# Reading the interface between a minibinder and a GNAT acetyltransferase

The starting design is a helical minibinder of 73 residues that rests its fourth helix against a GNAT family N-acetyltransferase from Nocardioides. All structures here are modeled, so every effect on binding is a prediction and not a measurement.

Target sequence: MLDDVQADVAGADDWSAFRDVRLRALRDAPSAFGTTLAKAEANPEQVWRERVRGPGPLLLARASRMDPPVGMAGLFVPPEQEQCFVWGVWVAPEVRGRGLAETLTRRLLALAPAERDVVLHVTEGNDVARRLYERLGFETTGVVEPLREGSALVVHEMRRLRTSRPGVPAPAR

Starting binder sequence: MVRRIRRRVARLAFGPDAERYESALTQPPRELARGGLELEEALRRRGLFRRLSPEQRADVRALARFVYRNYFA

The two are predicted to dock like this:
Amino acid sequence: MLDDVQADVAGADDWSAFRDVRLRALRDAPSAFGTTLAKAEANPEQVWRERVRGPGPLLLARASRMDPPVGMAGLFVPPEQEQCFVWGVWVAPEVRGRGLAETLTRRLLALAPAERDVVLHVTEGNDVARRLYERLGFETTGVVEPLREGSALVVHEMRRLRTSRPGVPAPAR
Amino acid sequence: MVRRIRRRVARLAFGPDAERYESALTQPPRELARGGLELEEALRRRGLFRRLSPEQRADVRALARFVYRNYFA
């Protein structure tokens, strides 16, 4: 049950909470993300302050603002383009299996501009994440690329076509 | 010259927020930066994106995806 965890859009003062959950995510699941723990740890404070401000919303999931976040999900919304991107979806092991990642992602999709497609990448073999994204209307585009330059791991691009506003029953897949 | 092209293409992709990411954006792939010279001339003014050719729009989209993959993802 997630009844004591709330997801809120991060503000400028949440940069350190974001840093902490992002570093935890990279330590926990290094193959789920394009960047590495080493690169992220090298980021100066200014980079974290810039990242938490977007462009696009970042959700932090935690019991209260005083508690460390146990989950995150971000949306990168570059201006004047036909698409935007989900990134950084992660929930801590202690709160997994309770639908939090789906809740976070669904809330990001409700915040996405309705006229834009939404794009993300999922590491090959991560069937839990792939099935989650399929339930949310994403489909593979067939594009496959390395997780990182030189990596043997590959990611699959998935896309959700622009959709109705939240609260409208999802169309049949 | 390549750095200035990258900066101006980044402003196209990110608008007024590009300066917040300038240090991270100074190293996009050179093929994306080379395609940006003509884009700078066409996009000096904000809001001209829909006047781009399909090829130019693809270059701007590729830069945004590059930043997503290398900076955010």

The binder's Y68 lies against target F76, F85 and H121, its Y71 against target V47 and R51, and its F72 against target F76 and W87. Beside these aromatic rings, binder R61 and R69 form salt bridges with target E82 and E145, respectively. At the binder's C-terminus, the backbone hydrogen-bonds to target R22 and R51.

Each step alters the working design, meaning the best one so far. Changes always name binder residues.

## Step 1: R61P

R61P is predicted to impair binding. The arginine on helix 4 pairs with target E82, whereas the proline variant cannot be placed reliably on the target. Proline removes the charge and also lacks the backbone NH that a helix uses for hydrogen bonding, so it may distort the main binding helix. The starting sequence remains the working design.

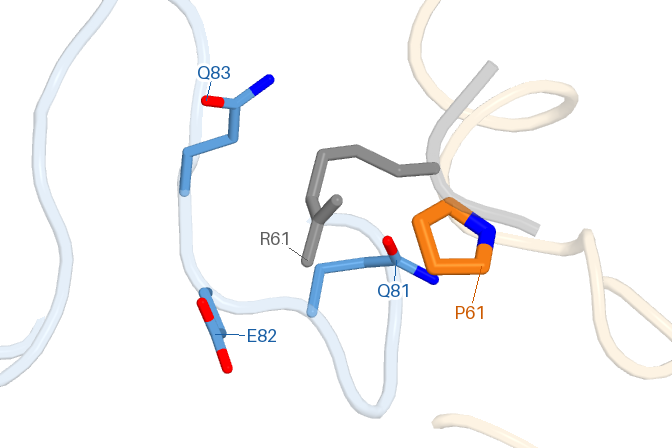
R61P near target Q81, E82 and Q83, with the old side chain in gray, the new one in orange and target residues in blue. The close-ups each come from a single predicted structure, whose polar contacts are dashed; only those that persist from model to model count as bonds in the text.

## Step 2: Y71S

Y71S scores below the working design and is dropped. The tyrosine covers V47 and R51 on a target helix, and its backbone hydrogen-bonds to that arginine. With serine, no convincing complex emerges. Serine could in principle make the same backbone bond, so the likelier problem is the loss of a broad ring to cover the valine and the arginine's long side chain.

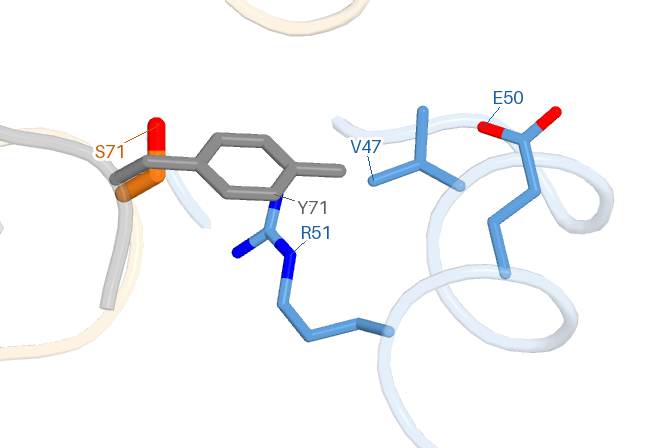
Y71S beside target V47, E50 and R51.

## Step 3: R69A

R69A is predicted to be strongly deleterious. This arginine rests on target H121 and E145, forms a salt bridge with the glutamate, and hydrogen-bonds to the backbone of target P146 and L147. Alanine has no charge, little reach and no side-chain donors, which plausibly explains why the binder's placement becomes uncertain. R69 stays.

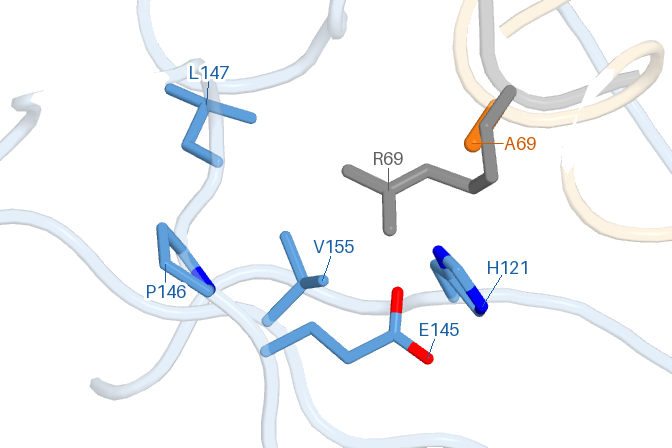
R69A among target H121, E145, P146, L147 and V155.

## Step 4: A13L

With A13L, the binder scores below the working design. A13, on helix 1, has no lasting contact with the target, yet the leucine variant lacks a dependable binding position. The contacts do not explain this, although extra bulk could disturb the binder's own fold. Alanine is retained.

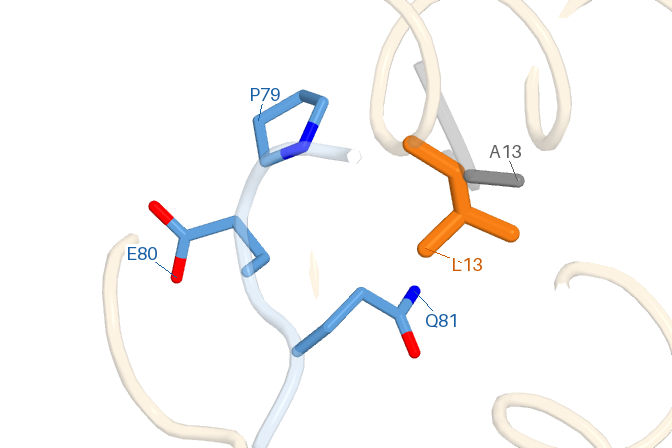
A13L shown with target P79, E80 and Q81.

## Step 5: F49L+A64R+A73T

F49L+A64R+A73T is predicted to impair binding severely. In the working design, loop residue F49 grazes target E80, A64 sits against target P78, and the backbone of A73 bonds to target R22. The variant has no well-defined docking and is discarded. A long, charged arginine may fit poorly where a methyl group meets proline, but any of the three changes could be responsible.

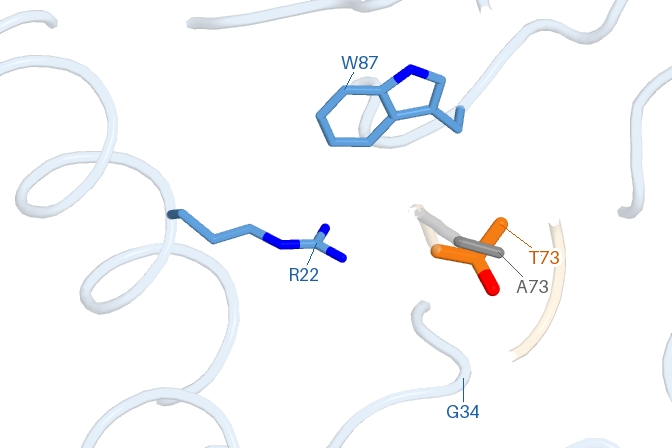
A73T with target R22, G34 and W87.

## Step 6: R30E

R30E is predicted to improve binding greatly. The arginine, on helix 3, holds no steady contact, while glutamate lies against target K39 and forms a salt bridge with it. Reversing the charge probably turns repulsion from a positive part of the target into attraction. Binder Y68 also adjusts, trading a hydrogen bond to the target H121 side chain for one to the backbone of target V86. R30E enters the working design.

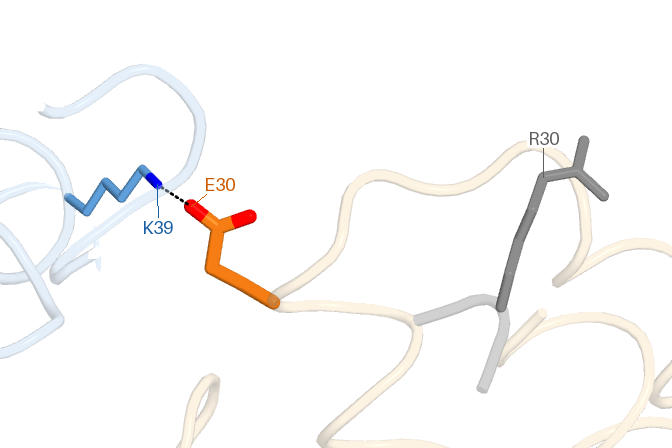
R30E beside target K39, with the old binder laid onto the new pose.

## Step 7: V60Y+A64I+R69Y

V60Y+A64I+R69Y scores far below the working design and is not kept. Before the changes, binder V60 just reaches target Q81, A64 meets target P78, and R69 engages target E145 and the adjoining backbone. Afterward, the complex is too uncertain to read. Tyrosine cannot replace the salt bridge, which echoes step 3, though added bulk at positions 60 and 64 may also contribute.

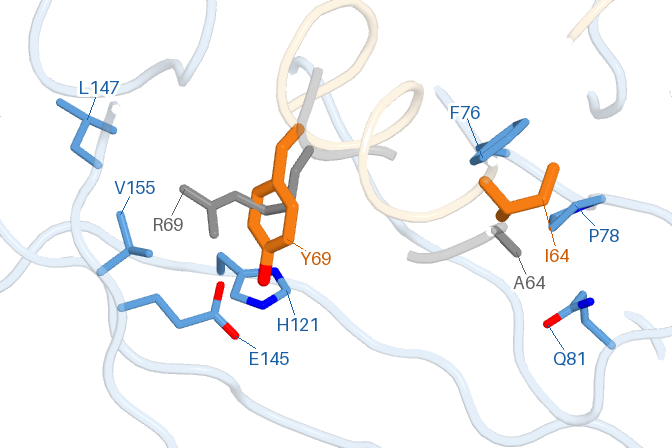
R69Y and A64I with target F76, P78, Q81, H121 and E145.

## Step 8: E30D+F72H+A73Y

The combination E30D+F72H+A73Y is predicted to be highly deleterious. Aspartate shortens the side chain that reaches target K39, and histidine offers a smaller, more polar ring to target F76 and W87. Tyrosine adds bulk at a terminus whose backbone now bonds to both target R22 and G34. Each is a possible cost, but the variant gives no trustworthy arrangement to inspect, and none is carried forward.

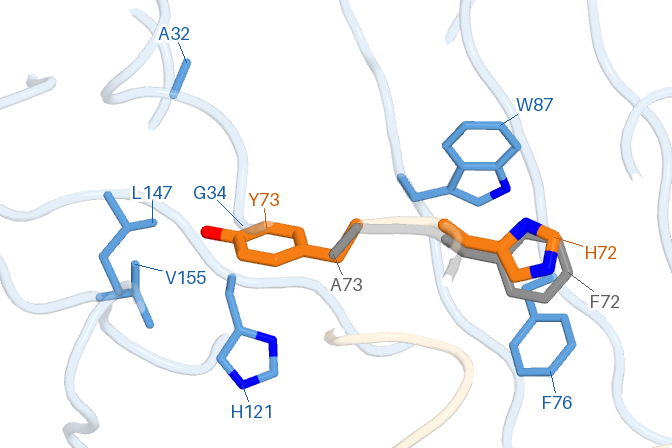
A73Y and F72H near target G34, F76, W87 and H121.

## Step 9: R65T+Y71F+F72I

R65T+Y71F+F72I is predicted to impair binding sharply. In the working design, R65 forms salt bridges with target E145 and E157, which threonine cannot do. Isoleucine removes the ring facing target F76 and W87, while phenylalanine preserves the one facing target V47 and R51. Y71F looks mildest chemically, but the effects cannot be separated. The variant finds no clear seat on the target and is set aside.

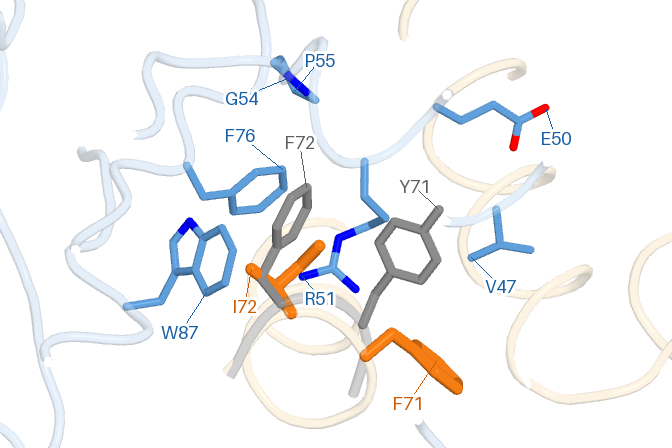
F72I and Y71F with target V47, R51, F76 and W87.

## Step 10: F49H+R69L+F72L

F49H+R69L+F72L scores far below the working design, which stays as it is. Binder F49 at this stage lies on target P79 and E80, and histidine makes that position more polar. The leucines remove the charge that meets target E145 and the ring that meets target F76 and W87. No reliable complex results, suggesting that general hydrophobicity is a poor substitute for at least one of these interactions.

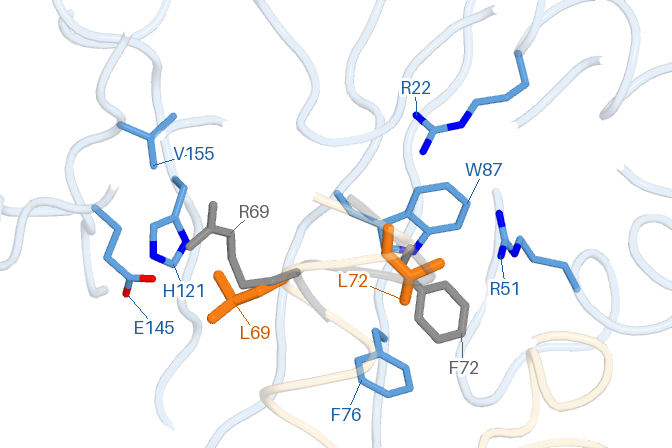
F72L and R69L with target F76, W87, H121 and E145.

## Step 11: L37V+A64Y+F72W

Together, L37V+A64Y+F72W are predicted to be strongly deleterious. The larger rings do find partners: Y64 touches target F76 and Q81 as well as P78, and W72 adds packing against target R51, G54 and P55. Binder Y68 also regains its bond to the target H121 side chain.

Helix 3, however, loses its hold. V37 no longer reaches target P55 and F76 as leucine does, binder E30 leaves target K39, and binder R44 leaves target P79. The shorter valine may withdraw support, or the bigger rings may push that helix away. Local gains can evidently accompany losses elsewhere, and the changes are dropped.

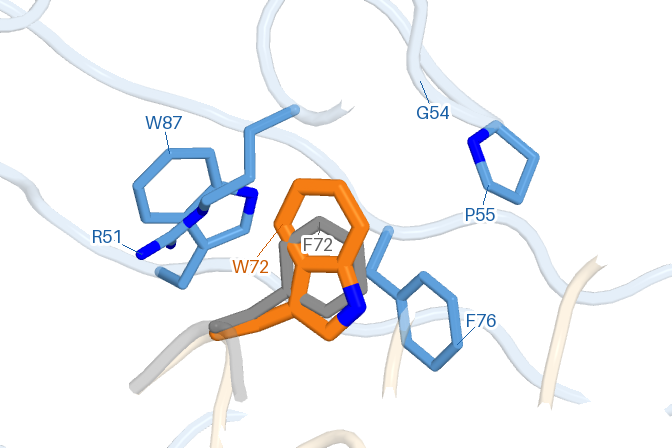
F72W among target R51, G54, P55, F76 and W87.

## Step 12: R61A+Y71W+A73Q

R61A+Y71W+A73Q is predicted to be beneficial, and all three join the working design. A61 gives up the salt bridge to target E82 and only brushes target Q81. W71 keeps the contacts with target V47 and R51, and Q73 keeps the backbone bonds to target R22 and G34. Elsewhere, binder F72 gains contact with target G54, binder Y68 switches a hydrogen bond from target V86 to H121, and binder R69 moves off that histidine.

The broader tryptophan ring may cover its patch better, but no variant isolates it. The bridge to target E82 appears dispensable, which supports helix distortion as the explanation for step 1.

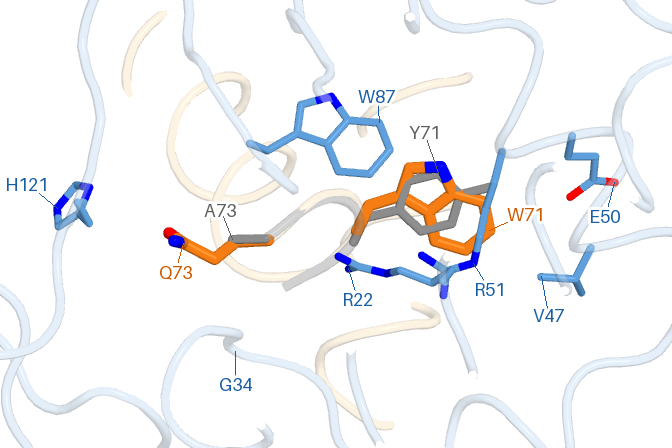
A73Q and Y71W with target R22, G34, V47, R51 and W87.

## Step 13: I5V

I5V is predicted to be roughly neutral. Neither residue keeps a contact with the target from this site on helix 1. Both are branched and hydrophobic, so the binder probably absorbs the small difference in size. The working design keeps I5.

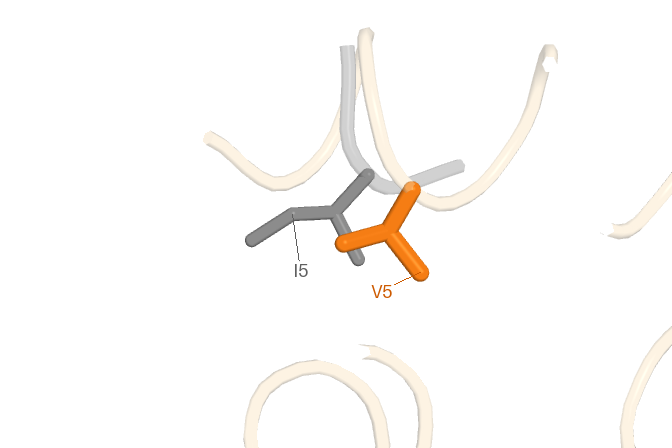
I5V, with no target residue close enough to be drawn.

## Step 14: L37Y+R65W+W71D

The variant L37Y+R65W+W71D scores far below the working design and is abandoned. Tyrosine may crowd the place where leucine meets target P55 and F76. Tryptophan replaces an arginine that hydrogen-bonds to target H121 and pairs with target E145 and E157. Aspartate leaves no ring to cover target V47 and R51. With the bound arrangement unresolved, all three remain possible causes.

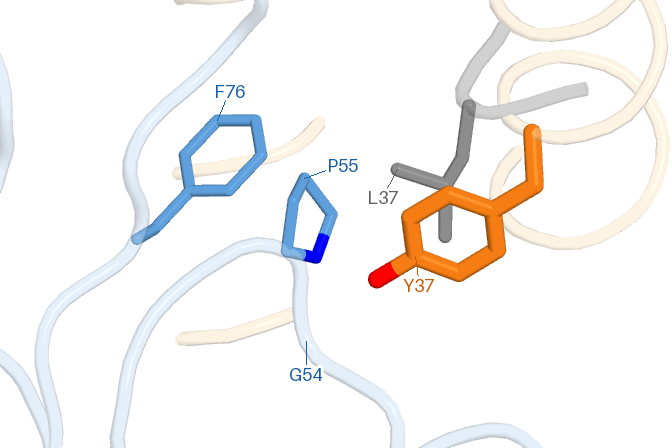
L37Y near target G54, P55 and F76, with the variant laid onto the earlier design's pose.

## Step 15: A61L

A61L is predicted to impair binding substantially. Leucine makes fuller contact with target Q81, and binder R69 returns to target H121, but binder Y68 loses its hydrogen bond to that histidine's side chain. The added bulk may shift helix 4. The same bond disappears in the favorable step 6, however, so the contacts do not explain the size of the drop. A61 stays.

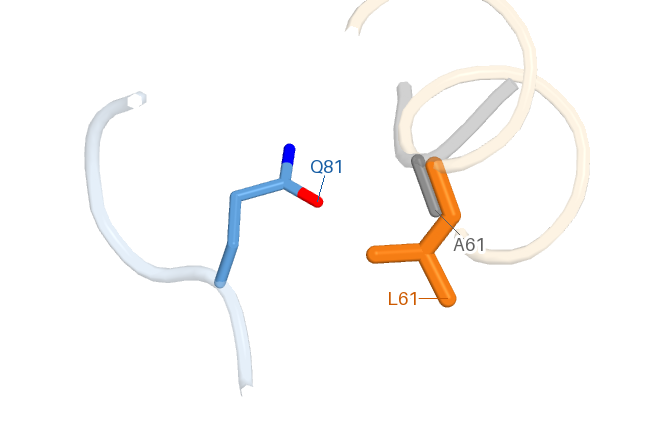
A61L beside target Q81.

## Step 16: V2I+Q27D+E40L

V2I+Q27D+E40L scores above the working design and replaces it. Position 2 on helix 1 and position 27 in a loop make no persistent target contact before or after. On helix 3, L40 rests on target P79 just as glutamate does. A nonpolar side chain plausibly suits the proline ring better, though the gain belongs to the three changes together.

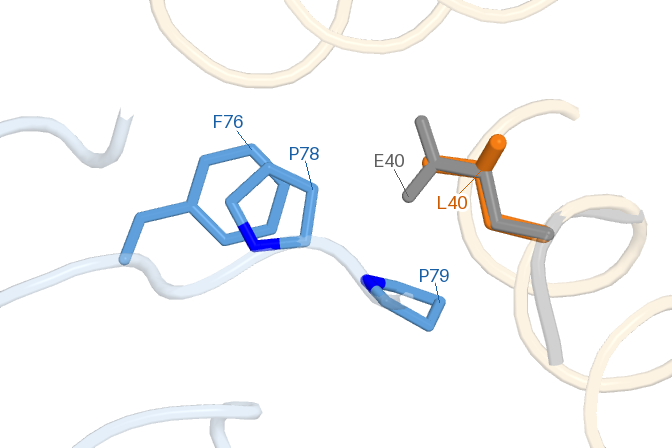
E40L with target F76, P78 and P79.

## The final design

The best design comes from step 16 and carries V2I+Q27D+R30E+E40L+R61A+Y71W+A73Q. It scores far above the start, and its interface is modeled with confidence.

Final binder sequence: MIRRIRRRVARLAFGPDAERYESALTDPPEELARGGLELLEALRRRGLFRRLSPEQRADVAALARFVYRNWFQ

In this complex, binder E30 pairs with target R51 instead of K39, so its exact partner is uncertain. Binder R34 forms a salt bridge with target E50, and binder L37 and V67 both touch target F76.

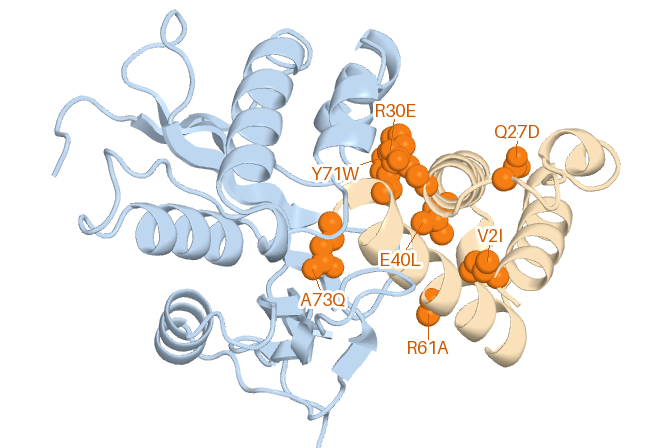
The whole final complex, with the target in pale blue, the binder in pale orange and side chains that differ from the start as orange spheres.

## What this target wants from a binder

The predictions favor an aromatic face on helix 4: Y68 against target F76, F85 and H121, a large ring at 71 over target V47 and R51, and phenylalanine at 72 against target F76 and W87. Y68 is never varied, and F72 only alongside other changes, so their case rests mainly on contacts. Single changes give firmer support to arginine at 69, facing target E145, and glutamate at 30, near target K39 and R51.

Around this core, the models favor leucines at 37 and 40 for target F76 and P79, small residues at 61 and probably 64, and a terminal backbone able to reach target R22 and G34. They disfavor proline within helix 4, loss of the R69 side chain, small polar residues at 71, and added bulk that comes with lost contacts on helix 3.